The target is a stress-response A/B barrel domain-containing protein from Sphingomonadaceae, possibly a single domain of it, and the binder is a nanobody.

Target sequence: MAVVAALGSSIIAGRAIAAGSGGRKQMVHHVFFWMKTPGRWTDVDKLIAGLETLRAIPEIRELRIGVPADTENRSVVDGSYGVSELMVFDTVEDQRRYQDHPIHKRFVESCGELWDRVVVYDSIDV

Starting nanobody: QVQLQESGGGLVQAGGSLRLSCAASGSVFSLRFGGWYRQAPGKQREFVAISFLDITVYAGSVKGRFTISRDNAKNTVYLQMNSLEPEDTAVYYCNVLQDGTSYWGQGTQVTVSA

Here is the predicted structure of the unmutated complex.
Amino acid sequence: MAVVAALGSSIIAGRAIAAGSGGRKQMVHHVFFWMKTPGRWTDVDKLIAGLETLRAIPEIRELRIGVPADTENRSVVDGSYGVSELMVFDTVEDQRRYQDHPIHKRFVESCGELWDRVVVYDSIDV
Amino acid sequence: QVQLQESGGGLVQAGGSLRLSCAASGSVFSLRFGGWYRQAPGKQREFVAISFLDITVYAGSVKGRFTISRDNAKNTVYLQMNSLEPEDTAVYYCNVLQDGTSYWGQGTQVTVSA
Repeated sequence: MAVVAALGSSIIAGRAIAAGSGGRKQMVHHVFFWMKTPGRWTDVDKLIAGLETLRAIPEIRELRIGVPADTENRSVVDGSYGVSELMVFDTVEDQRRYQDHPIHKRFVESCGELWDRVVVYDSIDV
Repeated sequence: QVQLQESGGGLVQAGGSLRLSCAASGSVFSLRFGGWYRQAPGKQREFVAISFLDITVYAGSVKGRFTISRDNAKNTVYLQMNSLEPEDTAVYYCNVLQDGTSYWGQGTQVTVSA
């Protein structure tokens, strides 16, 4: 297969794709909430509803809200959280604008008493 | 178990208005959350409006034209749609959340002609 040329395609494409994709390196803001009263579904519903209101924040490219999935129980699987939030932003600055957005501040004000621990994993595309 | 029934869709000329209703029945505990989403052909379902307690939020494309409201005595969520545009053509789905479960209606078609 001669072409890598077109490869150049694969390596150049790898780097060119990475370079081309470099202007498209998005970030993931992945948040896990531990509830003050685990198992109280009315609190879980309230937190999920509060998270849904964040959809009006224009910087958010994708929002997924979840609860622990019923997957095989393995030592590397931490299913002890109550609610998860996954968001995609185009840039780190957009994530910062989200954090400062009035809708986000209202969410924290309305829902912040529902959890006792939050863990955040912010990652950037490779 | 919660059942949702949307109504109020139809054909309307651009500039017109429609009011959608979503009646929740069954084992409804408390209607603290109501939402409206829409899906145009070939597109992903998108957020339109959410009512949560005393908070209302709207997609940018409908803000100022659409109003969500709830009547908790009737377990009903409404969407008032004014100044309709052809781009608002979609199937509109209502959504409520109870006990960690999202419930969805079957949808009501809204068609806005130029």

The nanobody, numbered sequentially, sits against a mostly helical surface. Its CDR3 residue L97 meets target D45, I48 and A49, while its D99 and G100 make backbone hydrogen bonds to D45. In CDR1, R32 lies near target K46, and F33 covers A49 and E52. In CDR2, F52 spans target K46, A49, G50, T53 and C111, with binder I50, I55 and V57 nearby. Framework Y37 hydrogen-bonds to target E52, and framework F47 rests against R55 and A56.

All structures and binding effects here are computed, not measured, and may be mistaken. Every change is made in the binder and judged against the parent sequence, the best design up to that point.

Q: Would you expect I55E + D99Y to loosen this binder's hold on the target?

A: No, the predicted hold is about the same, so the parent sequence stays. In CDR2, I55 leaned on target R106, whereas E55 only grazes R106 and S110. In CDR3, Y99 keeps the backbone bond to target D45 and reaches W41. The pose shifts and binder F52 loses target T53, so gains and losses may cancel.

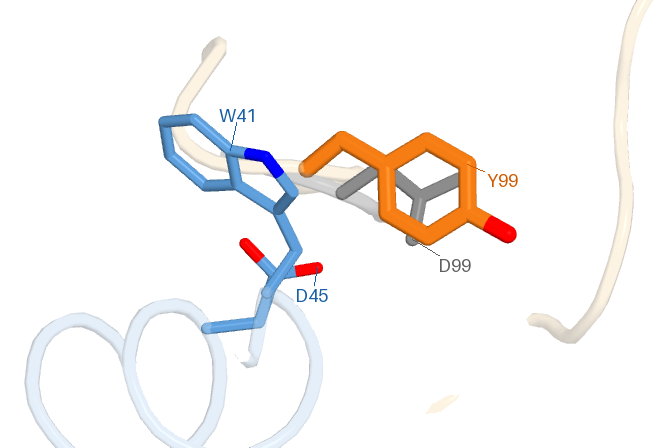
D99Y beside target W41 and D45, with the old side chain gray, the new one orange and the target blue. Dashes in these pictures mark polar contacts in a single prediction; the text counts only contacts that most of the models share.

Q: Say we engineered L97Y + D99S into CDR3. Gain, loss, or no real change in binding?

A: No real change is predicted, and neither is kept. Y97 retains target D45 and I48 but gives up A49, while binder I55 picks up T53. S99 preserves the bond to D45 without a clashing negative charge, though the pairing hides whether that helps.

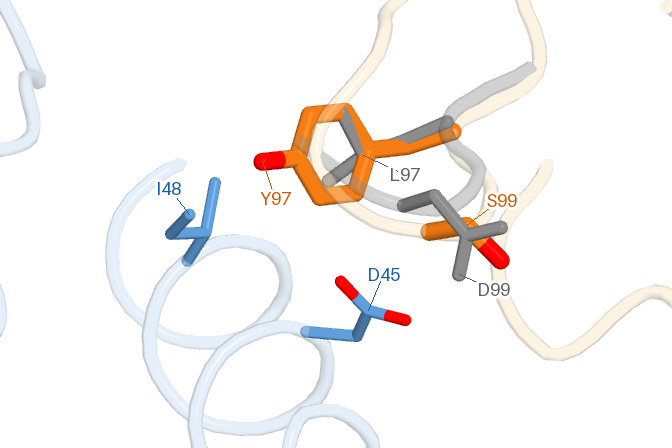
L97Y + D99S near target D45 and I48, with the old binder laid onto the new pose.

Q: In which direction does D99R push binding?

A: Upward, by prediction, and this variant becomes the parent sequence. Aspartate put a negative charge beside target D45. Arginine reverses that charge, keeps the backbone bond and lies against target W41, which binder F29 now meets too. Both the relieved repulsion and the added packing probably contribute.

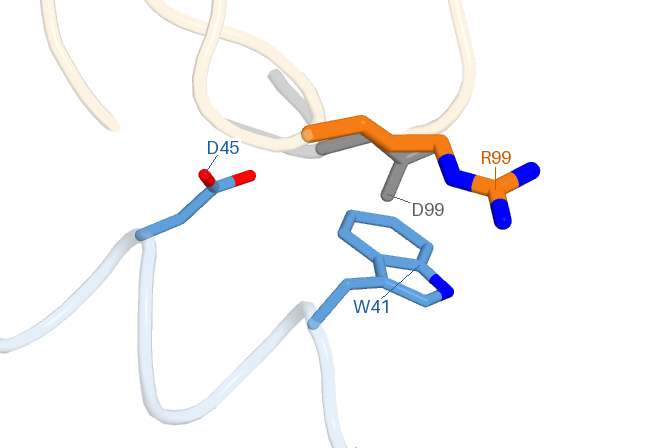
D99R with target W41 and D45.

Q: Would you expect V57I + L97S to weaken the hold?

A: Yes, the predicted hold loosens greatly, with no reliable pose, and the pair is dropped. V57 sat against target T53 and A56, and L97 against D45, I48 and A49. Small, polar serine may leave the latter patch uncovered, or isoleucine may crowd the former; this variant cannot tell which.

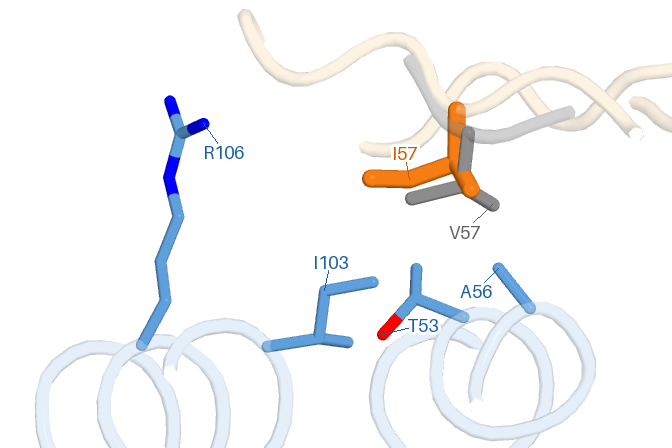
V57I with target T53, A56, I103 and R106.

Q: Say we put T56N into CDR2. Gain, loss, or no real change?

A: No real change is expected, so T56 remains. Neither threonine nor asparagine touches the target consistently. Neighbouring binder I55 loses target R106 at little apparent cost.

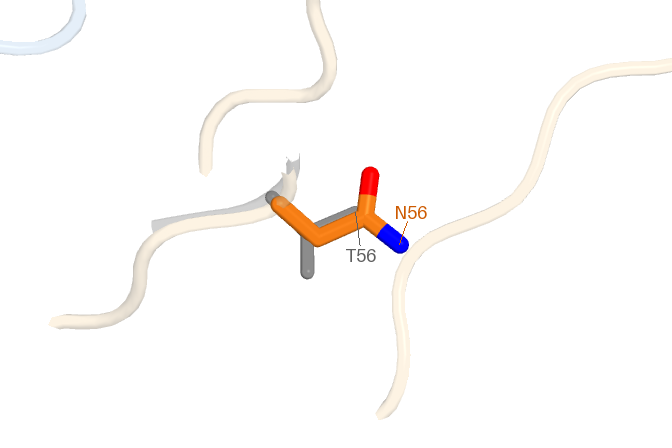
T56N, with no target residue close enough to draw.

Q: Which way does I50L + F52R move binding?

A: Sharply downward in the prediction, which finds no dependable pose; both are discarded. I50 lay against target E52 and T53, and F52 across K46, A49, G50 and T53. Arginine plausibly suits this spot poorly, trading a flat ring for a positive charge near K46, but leucine's differently branched shape could share the blame.

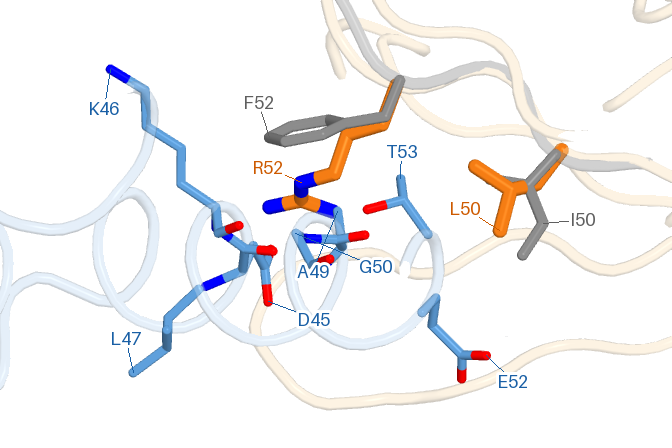
I50L + F52R laid onto the parent's pose, along target D45 to T53.

Q: Would you expect R32I to loosen the binder's grip?

A: No, it is predicted to tighten it, and I32 joins the parent sequence. This CDR1 arginine held a positive charge close to target K46, itself positive. Isoleucine instead nestles against the lysine, whose long hydrocarbon stem offers a nonpolar surface. A likely repulsion thus becomes a useful contact.

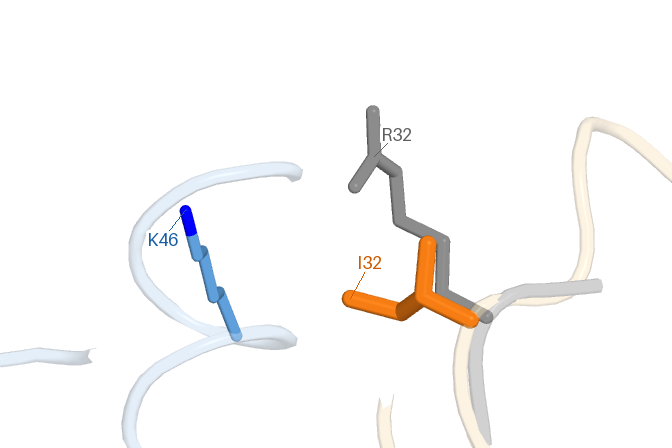
R32I beside target K46, with the old binder laid onto the new pose.

Q: Say we engineered in F52I. Does binding gain, lose, or hold steady?

A: A large loss is predicted, with no trustworthy pose, so F52 stays. The ring covered target K46, A49, G50, T53 and C111. Isoleucine is hydrophobic too, so shape seems to matter: glycine and alanine leave a shallow space on a helix that a broad, flat ring can fill.

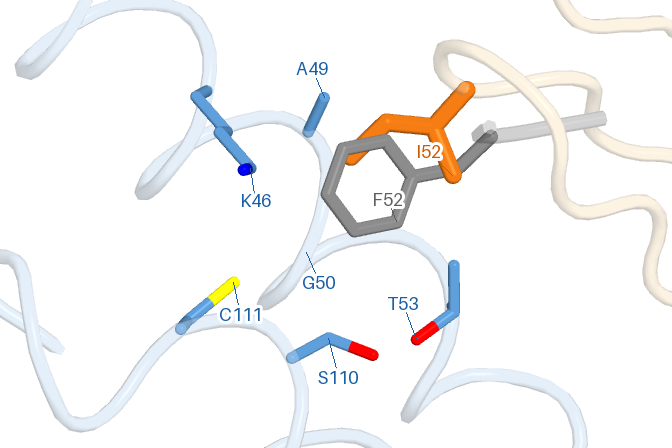
F52I with target K46, A49, G50, T53, S110 and C111.

Q: In which direction does I50V push binding?

A: Nowhere much; predicted binding stays put, and I50 is retained. Valine touches target E52 and T53 just as isoleucine does, suggesting that the extra carbon adds little.

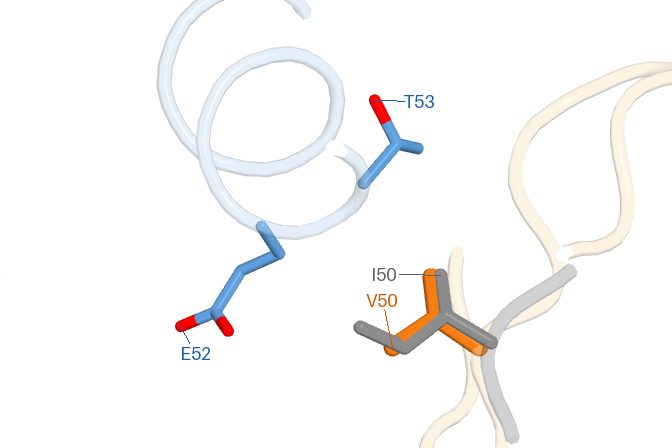
I50V with target E52 and T53.

Q: Would you expect R99D to loosen the hold?

A: Yes, it loosens in the model, and R99 stays. Aspartate keeps the backbone bond and still touches target W41, but it restores the like charge beside D45, and binder F29 loses W41. This reversal supports the reading that an acid is unwelcome here.

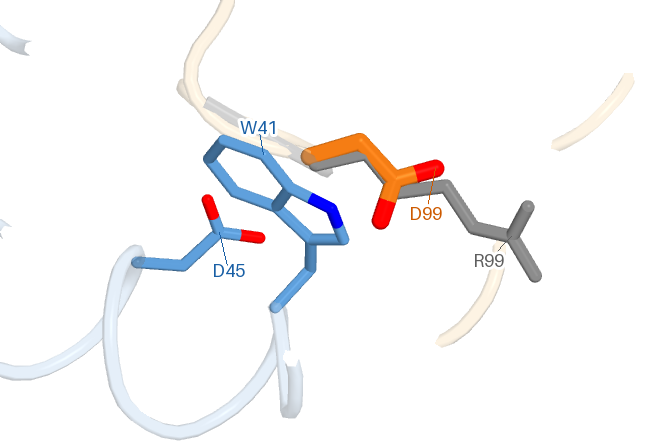
R99D with target W41 and D45.

Q: Say we introduced L97I + R99Y. Gain, loss, or no real change?

A: A predicted gain, making this variant the parent sequence. I97 meets target D45, I48 and A49 as leucine did. Y99 keeps the backbone bond to D45 but lacks arginine's contact with W41. The contacts do not explain the improvement, and neither change can be credited alone. Evidently position 99 need not be positive.

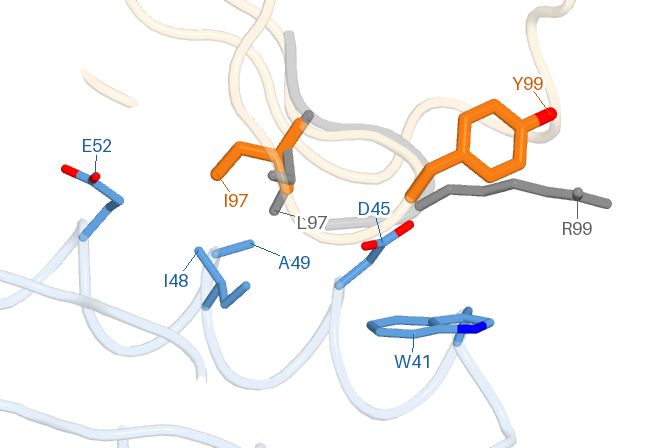
L97I + R99Y with target W41, D45, I48, A49 and E52.

Q: Where does G100E send binding?

A: Steeply downward, as computed, with no settled pose, so glycine is kept. The backbone of G100 hydrogen-bonded to target D45. Glutamate brings bulk and negative charge toward that acid, and may also deny CDR3 a conformation that glycine allows.

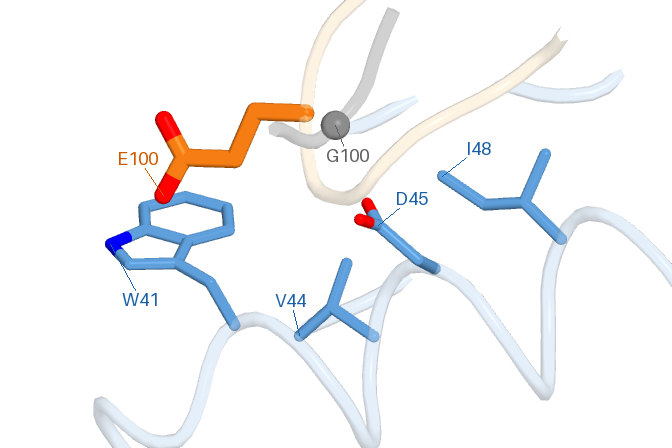
G100E laid onto the parent's pose, near target W41, V44, D45 and I48.

Q: Would you expect F33I to slacken the hold?

A: Yes, the predicted hold is far weaker, and F33 remains. Isoleucine still touches target A49 and E52, but binder I97 loses A49. That only partly explains so large a drop; perhaps the ring both covers the helix and braces CDR3.

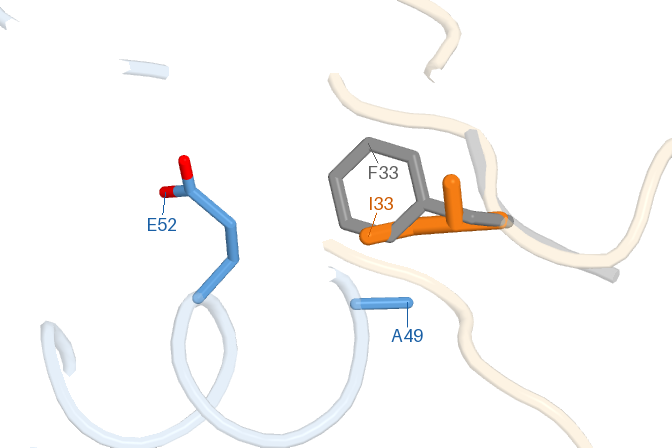
F33I with target A49 and E52, the old binder laid onto the new pose.

Q: Say we engineered I55V into CDR2. Gain, loss, or no real change?

A: No real change is predicted, and the parent sequence stands. The shorter valine rests against target R106 as isoleucine did, so exact size seems unimportant here.

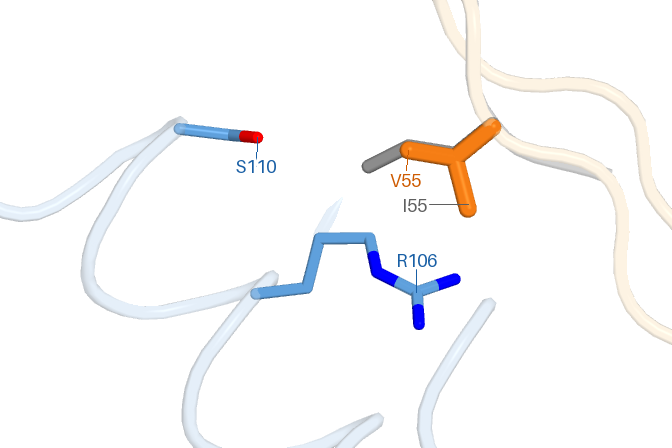
I55V with target R106 and S110.

Q: In which direction does I55D push binding?

A: Nowhere; the prediction is about level, and I55 stays. An acid might seem a natural partner for target R106, but aspartate, like glutamate earlier, only brushes R106 and S110. Giving up isoleucine's packing costs little, suggesting a permissive edge of the interface.

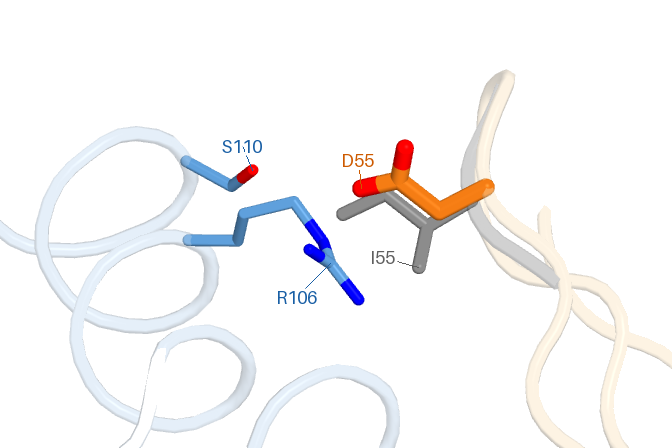
I55D with target R106 and S110.

Q: Would you expect I97W to loosen this binder's hold?

A: Yes, greatly, according to the model, so I97 is kept. Tryptophan retains target I48 but trades D45 and A49 for E52. Binder Y99 gains target T42, while binder V57 loses I103. Since tyrosine was tolerated here alongside D99S, the larger double ring may simply be too much for the space.

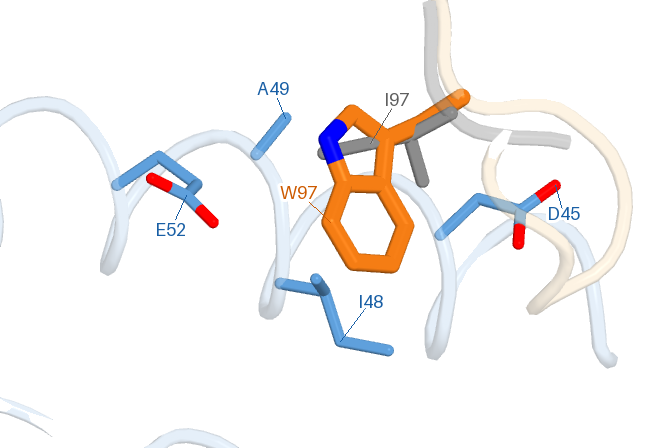
I97W with target D45, I48, A49 and E52.

Q: Say we made F52E. Gain, loss, or no real change?

A: A large predicted loss, and F52 stays. Of the ring's target contacts, glutamate keeps only A49, which binder I97 now loses. Binder D54 gains a salt bridge to target K46 and a hydrogen bond to S110, and binder I32 reaches D45, but these apparently cannot replace the ring's broad coverage.

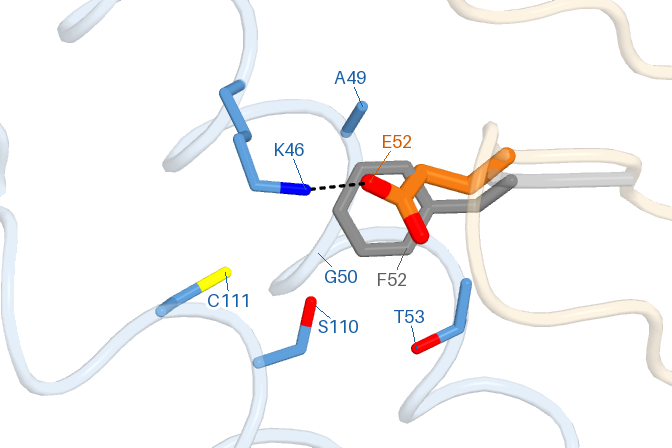
F52E with target K46, A49, G50, T53, S110 and C111.

The best design carries R32I + L97I + D99Y relative to the start. It is predicted to bind far better, with a confidently modelled interface.

Final nanobody: QVQLQESGGGLVQAGGSLRLSCAASGSVFSLIFGGWYRQAPGKQREFVAISFLDITVYAGSVKGRFTISRDNAKNTVYLQMNSLEPEDTAVYYCNVIQYGTSYWGQGTQVTVSA

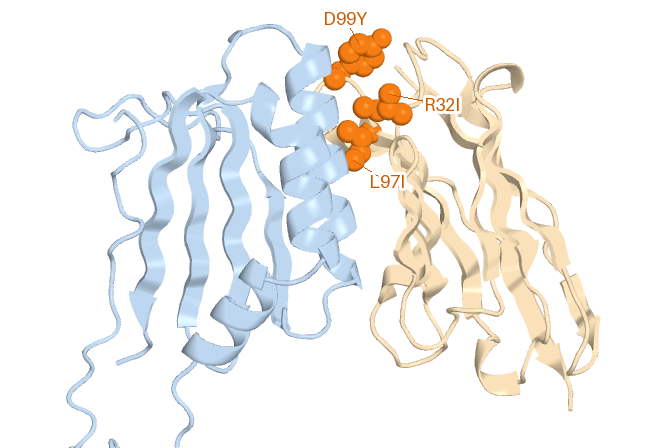
The final complex, with the target pale blue, the binder pale orange and the changed side chains as orange spheres.

Against this target, the predictions favor close nonpolar coverage of the helix around A49 and G50. That means phenylalanine at binder positions 33 and 52, where even isoleucine fares badly, and a medium hydrophobic residue such as isoleucine or leucine at 97, rather than tryptophan. They favor backbone hydrogen bonds from binder 99 and 100 to target D45, with glycine at 100 and arginine, or tyrosine alongside I97, at 99. Binder 32 does better with a nonpolar side chain against target K46. Framework Y37 and F47 meet target E52, R55 and A56 in the final model but go untested. Binder 50 accepts isoleucine or valine, and 55 and 56 appear forgiving. The main things to avoid are acids beside target D45, a positive charge beside K46, and the loss of either ring at binder 33 or 52.